Biochemist: A lone phenylalanine sits among the aliphatic and charged side chains of a helical site on our target, 30S ribosomal protein S25e from Thermoprotei. The binder is a nanobody, and both chains are numbered sequentially.

Target: MVRNKPGKKESSGASRVSIASQIDLTLELIKRFERDLKRGAFNILTPYTLAQAYNIRISVAKKLLREAANRKLLVLYSGGRTPIYIKA

Starting nanobody: EVQLVESGGGLVQPGGSLRLSCAASGRTDGIVYSAWFRQAPGQEREFVAGILLFLGNPLYADSVRGRFTNSRDNSKNTLYLQMNSLRAEDTAVYYCAARVLDDDSDDDDVKITIYWGQGTLVTVSS

Predicted complex (target, then binder):
Amino acid sequence: MVRNKPGKKESSGASRVSIASQIDLTLELIKRFERDLKRGAFNILTPYTLAQAYNIRISVAKKLLREAANRKLLVLYSGGRTPIYIKA
Amino acid sequence: EVQLVESGGGLVQPGGSLRLSCAASGRTDGIVYSAWFRQAPGQEREFVAGILLFLGNPLYADSVRGRFTNSRDNSKNTLYLQMNSLRAEDTAVYYCAARVLDDDSDDDDVKITIYWGQGTLVTVSS
């Protein structure tokens, strides 16, 4: 067990840091995905496989994939319950 | 290569409302984050509200939560800030900002570049 420092309060100070950290982490996630796409890291993706690869929520992975397809970096190969995307 | 133009600022009484607009033009397909910041005289520019374009609900600074609503019209590439229950401390120049994925032609690094509008003045005064 990692020992916490005495007197540290996590919740009150973290709320504003969490907003900024959430934005920064999401922007880094977007940069990572863009970089991985440019380098050919993925041949085929679903929301599930992307979510597993990045340890993110499936809802976030769905949005990343949809936006990448809108930007013509991926092509929606098969729709339905589990959409399948391939390299553009 | 993204241009941002704010509008809608003006003079308003305390308790009043104002809606700001930020029209984006140029290479807008790379915008991944849009936000409003404000700067009062002698103060640092501070975050007001932001939208990660495709990842969820808007984020708000605590000082404006419940009073301001940030929204986006994707068909017009326009970001809105509805400001209700305005207070004197909301007086500031409001800036629209966008973070954009930029692709360097000779570089395999991915960059996100911030672009700023010119600002629109909001004055809340009797």

Structural biologist: Every structure and every verdict on binding here comes from computation, not experiment.

Biochemist: What does the first trial, L52N+G56R in CDR2, do?

Structural biologist: It comes out far behind the starting design in the prediction. Originally, binder L52 rests against target T26, and binder G56 grazes target K63. The variant has no reliable pose, so either the lost hydrophobic side chain or the added charge could be responsible.

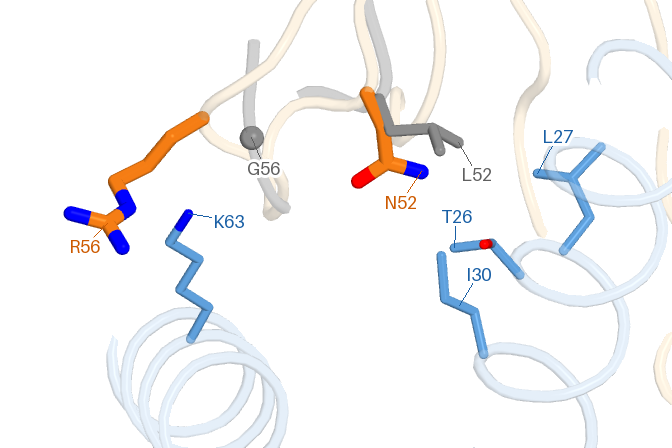
L52N+G56R is overlaid on the earlier pose near target T26 and K63, with old side chains gray, new ones orange and target residues blue. Dashes in these pictures mark polar contacts in a single prediction; the text goes by what most predictions agree on, which may be fewer bonds.

Biochemist: And F54Y+V110I, in CDR2 and CDR3?

Structural biologist: The prediction puts it far ahead, making it the best design so far. Binder F54 touches target I30, K63 and E67. The tyrosine lies against target I30, F33, L64, E67, A68 and R71 and hydrogen-bonds to E34. Binder I110 keeps the valine's contacts with target K31, E34 and R35, adding a backbone hydrogen bond to R35. Binder D29 and I31 also gain backbone bonds to target R71. This trial alone cannot apportion credit.

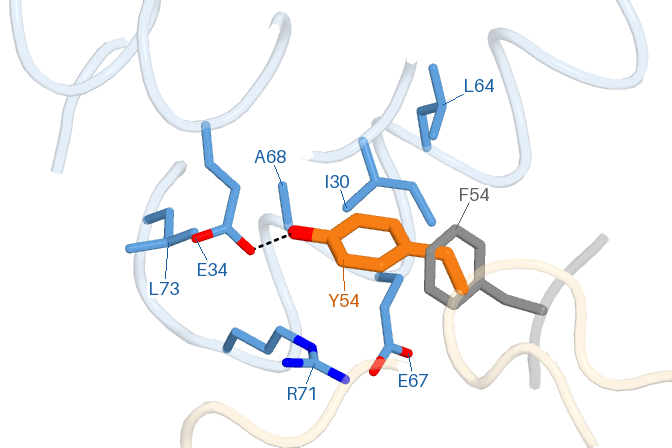
F54Y is shown with target I30, E34, L64, E67 and R71.

Biochemist: What about Y33G in CDR1?

Structural biologist: It falls far behind in the prediction, with no dependable pose. Binder Y33 lies against target I23, and glycine presumably removes that hydrophobic cover while loosening the loop.

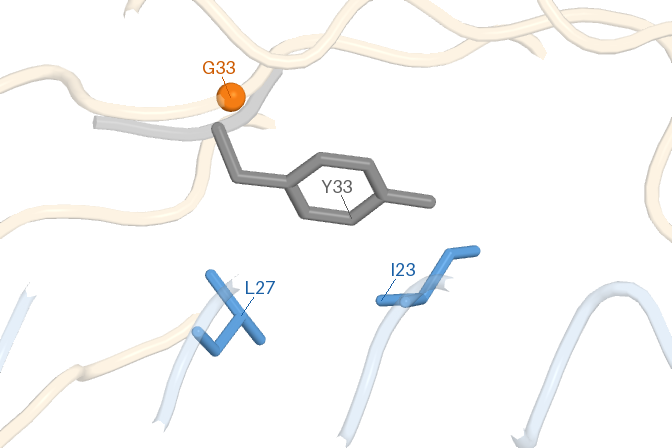
Y33G is shown beside target I23 and L27.

Biochemist: Suppose we reverse one mutation, with Y54F?

Structural biologist: That comes out far behind in the prediction. The binder's ring keeps target I30, L64 and E67 but loses F33, A68, R71 and the hydrogen bond to E34. Only a hydroxyl differs, so that bond probably holds the ring in place.

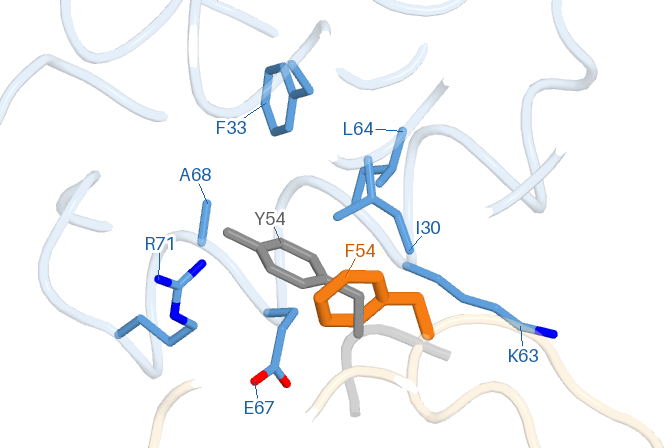
Y54F is shown among target I30, F33, L64, E67 and R71.

Biochemist: How does V32I+Y54W fare?

Structural biologist: In the prediction it ends up behind. Binder I32, in CDR1, adds target I30 to the valine's contact with L27. The tryptophan covers much of the tyrosine's site and reaches target L73, but makes no hydrogen bond to E34. Extra bulk may not replace that polar link.

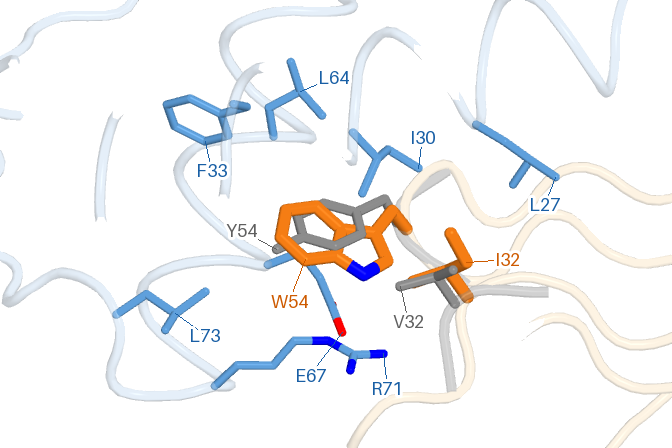
V32I+Y54W is shown with target L27, I30, F33 and L73.

Biochemist: And I31M+V32I, both in CDR1?

Structural biologist: This pair comes out ahead in the prediction and is carried forward. Binder M31 retains the backbone bond to target R71, while binder I32 again spans target L27 and I30. Fuller hydrophobic packing may help, though neither mutation is tested alone. The result also casts suspicion on the tryptophan in the previous trial.

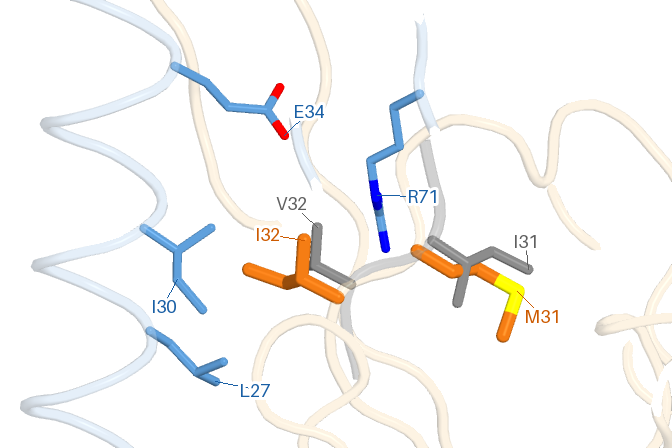
I31M+V32I is shown near target L27, I30 and R71.

Biochemist: What happens with D29G, in the same loop?

Structural biologist: The prediction leaves it far behind, without a credible pose. Binder D29 makes a backbone hydrogen bond to target R71. Glycine still has a backbone, so the cause may be a floppier loop or the loss of negative charge near a basic surface.

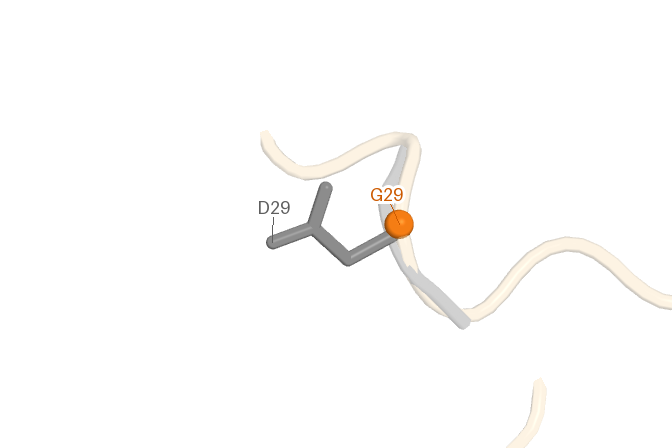
D29G is overlaid on the earlier pose, with no target residue close enough to draw.

Biochemist: What of N57L in CDR2?

Structural biologist: It moves ahead in the prediction and becomes the best design so far. Neither asparagine nor leucine touches the target consistently, so the contacts don't explain the gain.

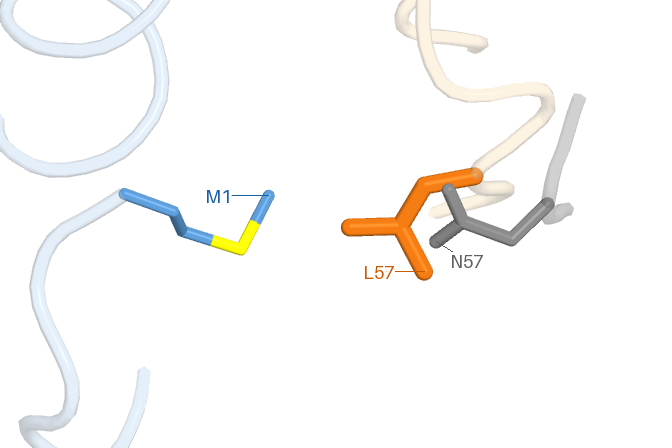
N57L is shown with target M1.

Biochemist: And G30R+T113V, in CDR1 and CDR3?

Structural biologist: Far behind in the prediction, and no pose can be trusted. Binder G30 only brushes target R71, and binder T113 has no stable contact. An arginine might crowd or repel R71, but the two mutations cannot be separated.

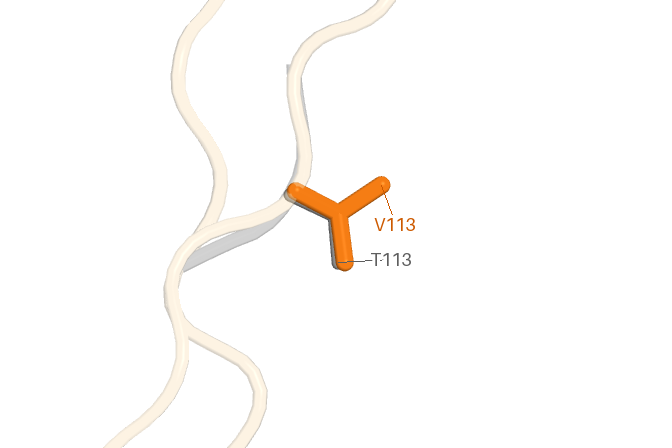
T113V is overlaid on the earlier pose, with no target residue near enough to appear.

Biochemist: How about G56R+R99Y, in CDR2 and CDR3?

Structural biologist: It comes out ahead in the prediction, and both mutations stay. Binder Y99 meets target L27 as the arginine does, and an uncharged ring plausibly suits leucine better. Binder position 56 goes from no lasting contact to sitting near target R66, a like charge that offers no obvious benefit. Its tolerance here points toward L52N as the first trial's problem, although the background differs.

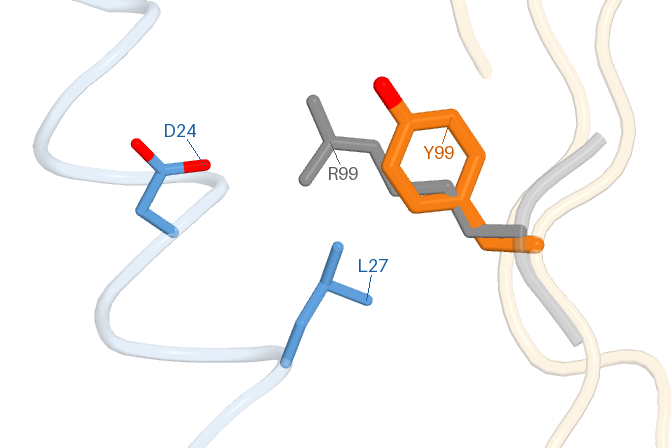
R99Y is shown beside target D24 and L27.

Biochemist: What does Y54T+D104S give?

Structural biologist: A design far behind in the prediction. Binder T54 keeps target I30, L64 and E67 but loses F33, E34 and R71. Threonine's hydroxyl is probably too close to the backbone to stand in for tyrosine's. In CDR3, binder S104 gains a backbone bond to target K38, which the aspartate only skims, but that does not rescue the pair.

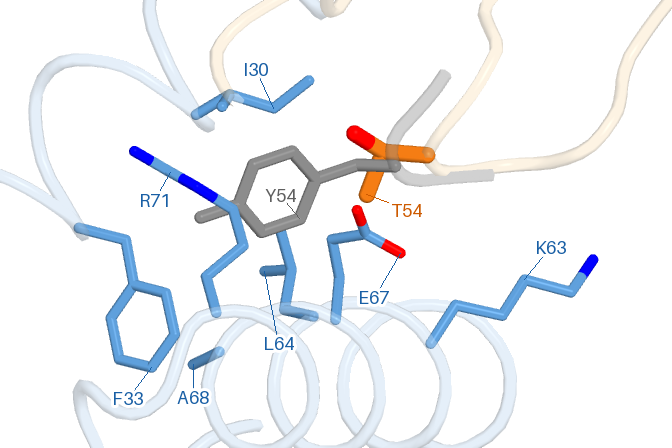
Y54T is shown among target I30, F33, L64, E67 and R71.

Biochemist: And M31I+Y33A?

Structural biologist: The prediction places it far behind. Binder position 31 keeps its backbone bond to target R71. Binder Y33 covers target I23 and L27, whereas alanine scarcely reaches L27. Together with Y33G, this suggests the position needs bulk, though losing methionine may contribute.

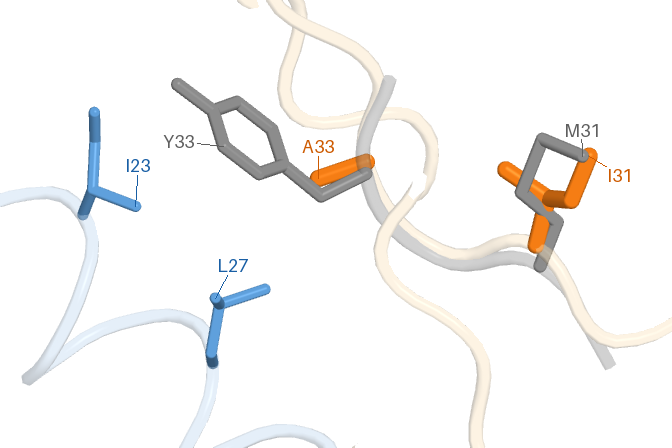
M31I+Y33A is shown near target I23 and L27.

Biochemist: Where does Y54L+Y99I land?

Structural biologist: Far behind in the prediction, with no convincing pose. The binder gives up both the ring against target L27 and the ring bonded to target E34. Leucine cannot make that side-chain bond, which fits the other replacements of binder Y54, but either mutation could matter.

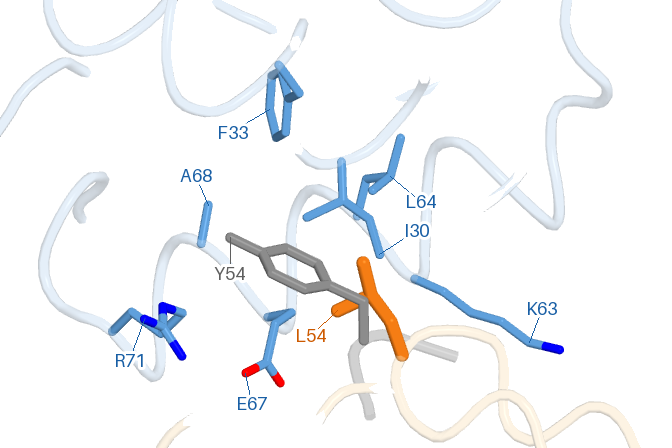
Y54L is shown with target I30, F33, L64, E67 and R71.

Biochemist: What about L59D in CDR2?

Structural biologist: It comes out behind in the prediction. Binder L59 nestles against target I19 and I23, while aspartate makes only glancing contact with A20 and I23. The pose shifts, and the binder's framework F47 loses target I23. A carboxylate seems ill suited to this greasy patch.

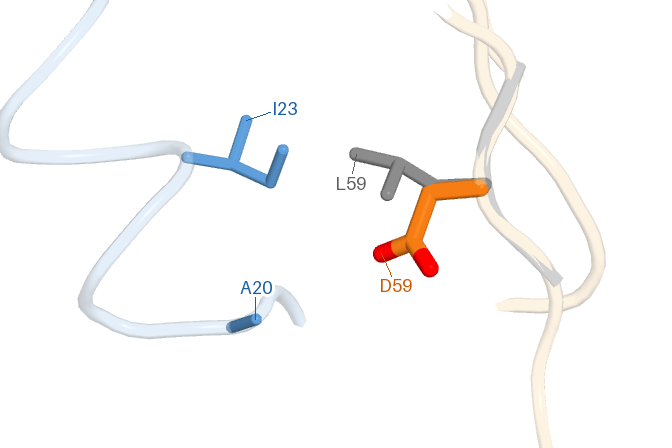
L59D is shown near target A20 and I23, with the old binder overlaid on the new pose.

Biochemist: And D108N in CDR3?

Structural biologist: It comes out about level in the prediction and is not kept. Binder position 108 shifts its packing from target K38 to R39 and preserves its backbone bond to R39, so the charge appears dispensable.

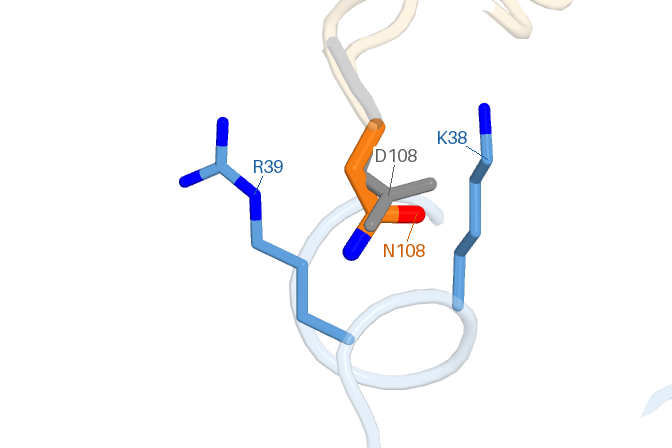
D108N is shown beside target K38 and R39.

Biochemist: What does I110V do?

Structural biologist: The prediction is essentially unchanged, and isoleucine stays. Binder V110 holds on to target K31 and R35 while losing E34 and K38. That tolerance, alongside Y54F, suggests the tyrosine drives the gain from F54Y+V110I.

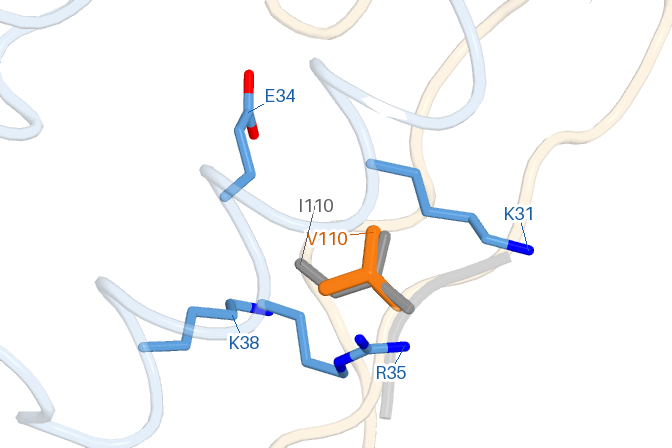
I110V is shown with target K31, E34, R35 and K38.

Biochemist: Which design is best overall?

Structural biologist: The one carrying I31M+V32I+F54Y+G56R+N57L+R99Y+V110I. It comes out far ahead of the start in the prediction, with a confidently modelled interface.

Final nanobody: EVQLVESGGGLVQPGGSLRLSCAASGRTDGMIYSAWFRQAPGQEREFVAGILLYLRLPLYADSVRGRFTNSRDNSKNTLYLQMNSLRAEDTAVYYCAAYVLDDDSDDDDIKITIYWGQGTLVTVSS

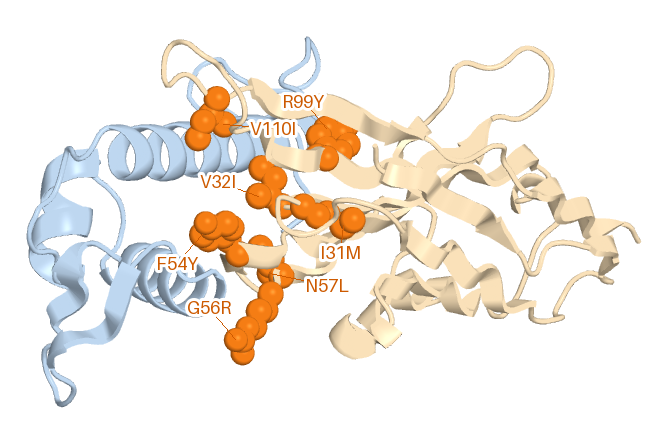
The final complex shows the target in pale blue and the binder in pale orange, with changed side chains as orange spheres.

Biochemist: So what does this target want from a binder?

Structural biologist: The predictions favor tyrosine at binder position 54, its ring against target I30, F33 and L64 and its hydroxyl available to E34. They favor hydrophobic cover for target I19, I23, T26, L27 and I30, supplied by binder I32, Y33, F47, L52, L59 and Y99. They also favor keeping binder D29 and G30 near target R71, and leucine at binder position 57 for reasons unclear.

CDR3 is more forgiving where it meets target R35, K38 and R39: binder position 108 accepts aspartate or asparagine, and 110 isoleucine or valine. The changes to avoid, by these predictions, are replacing binder Y54, shrinking Y33, putting glycine at 29, and placing a charge at 59 or, less certainly, a polar side chain at 52.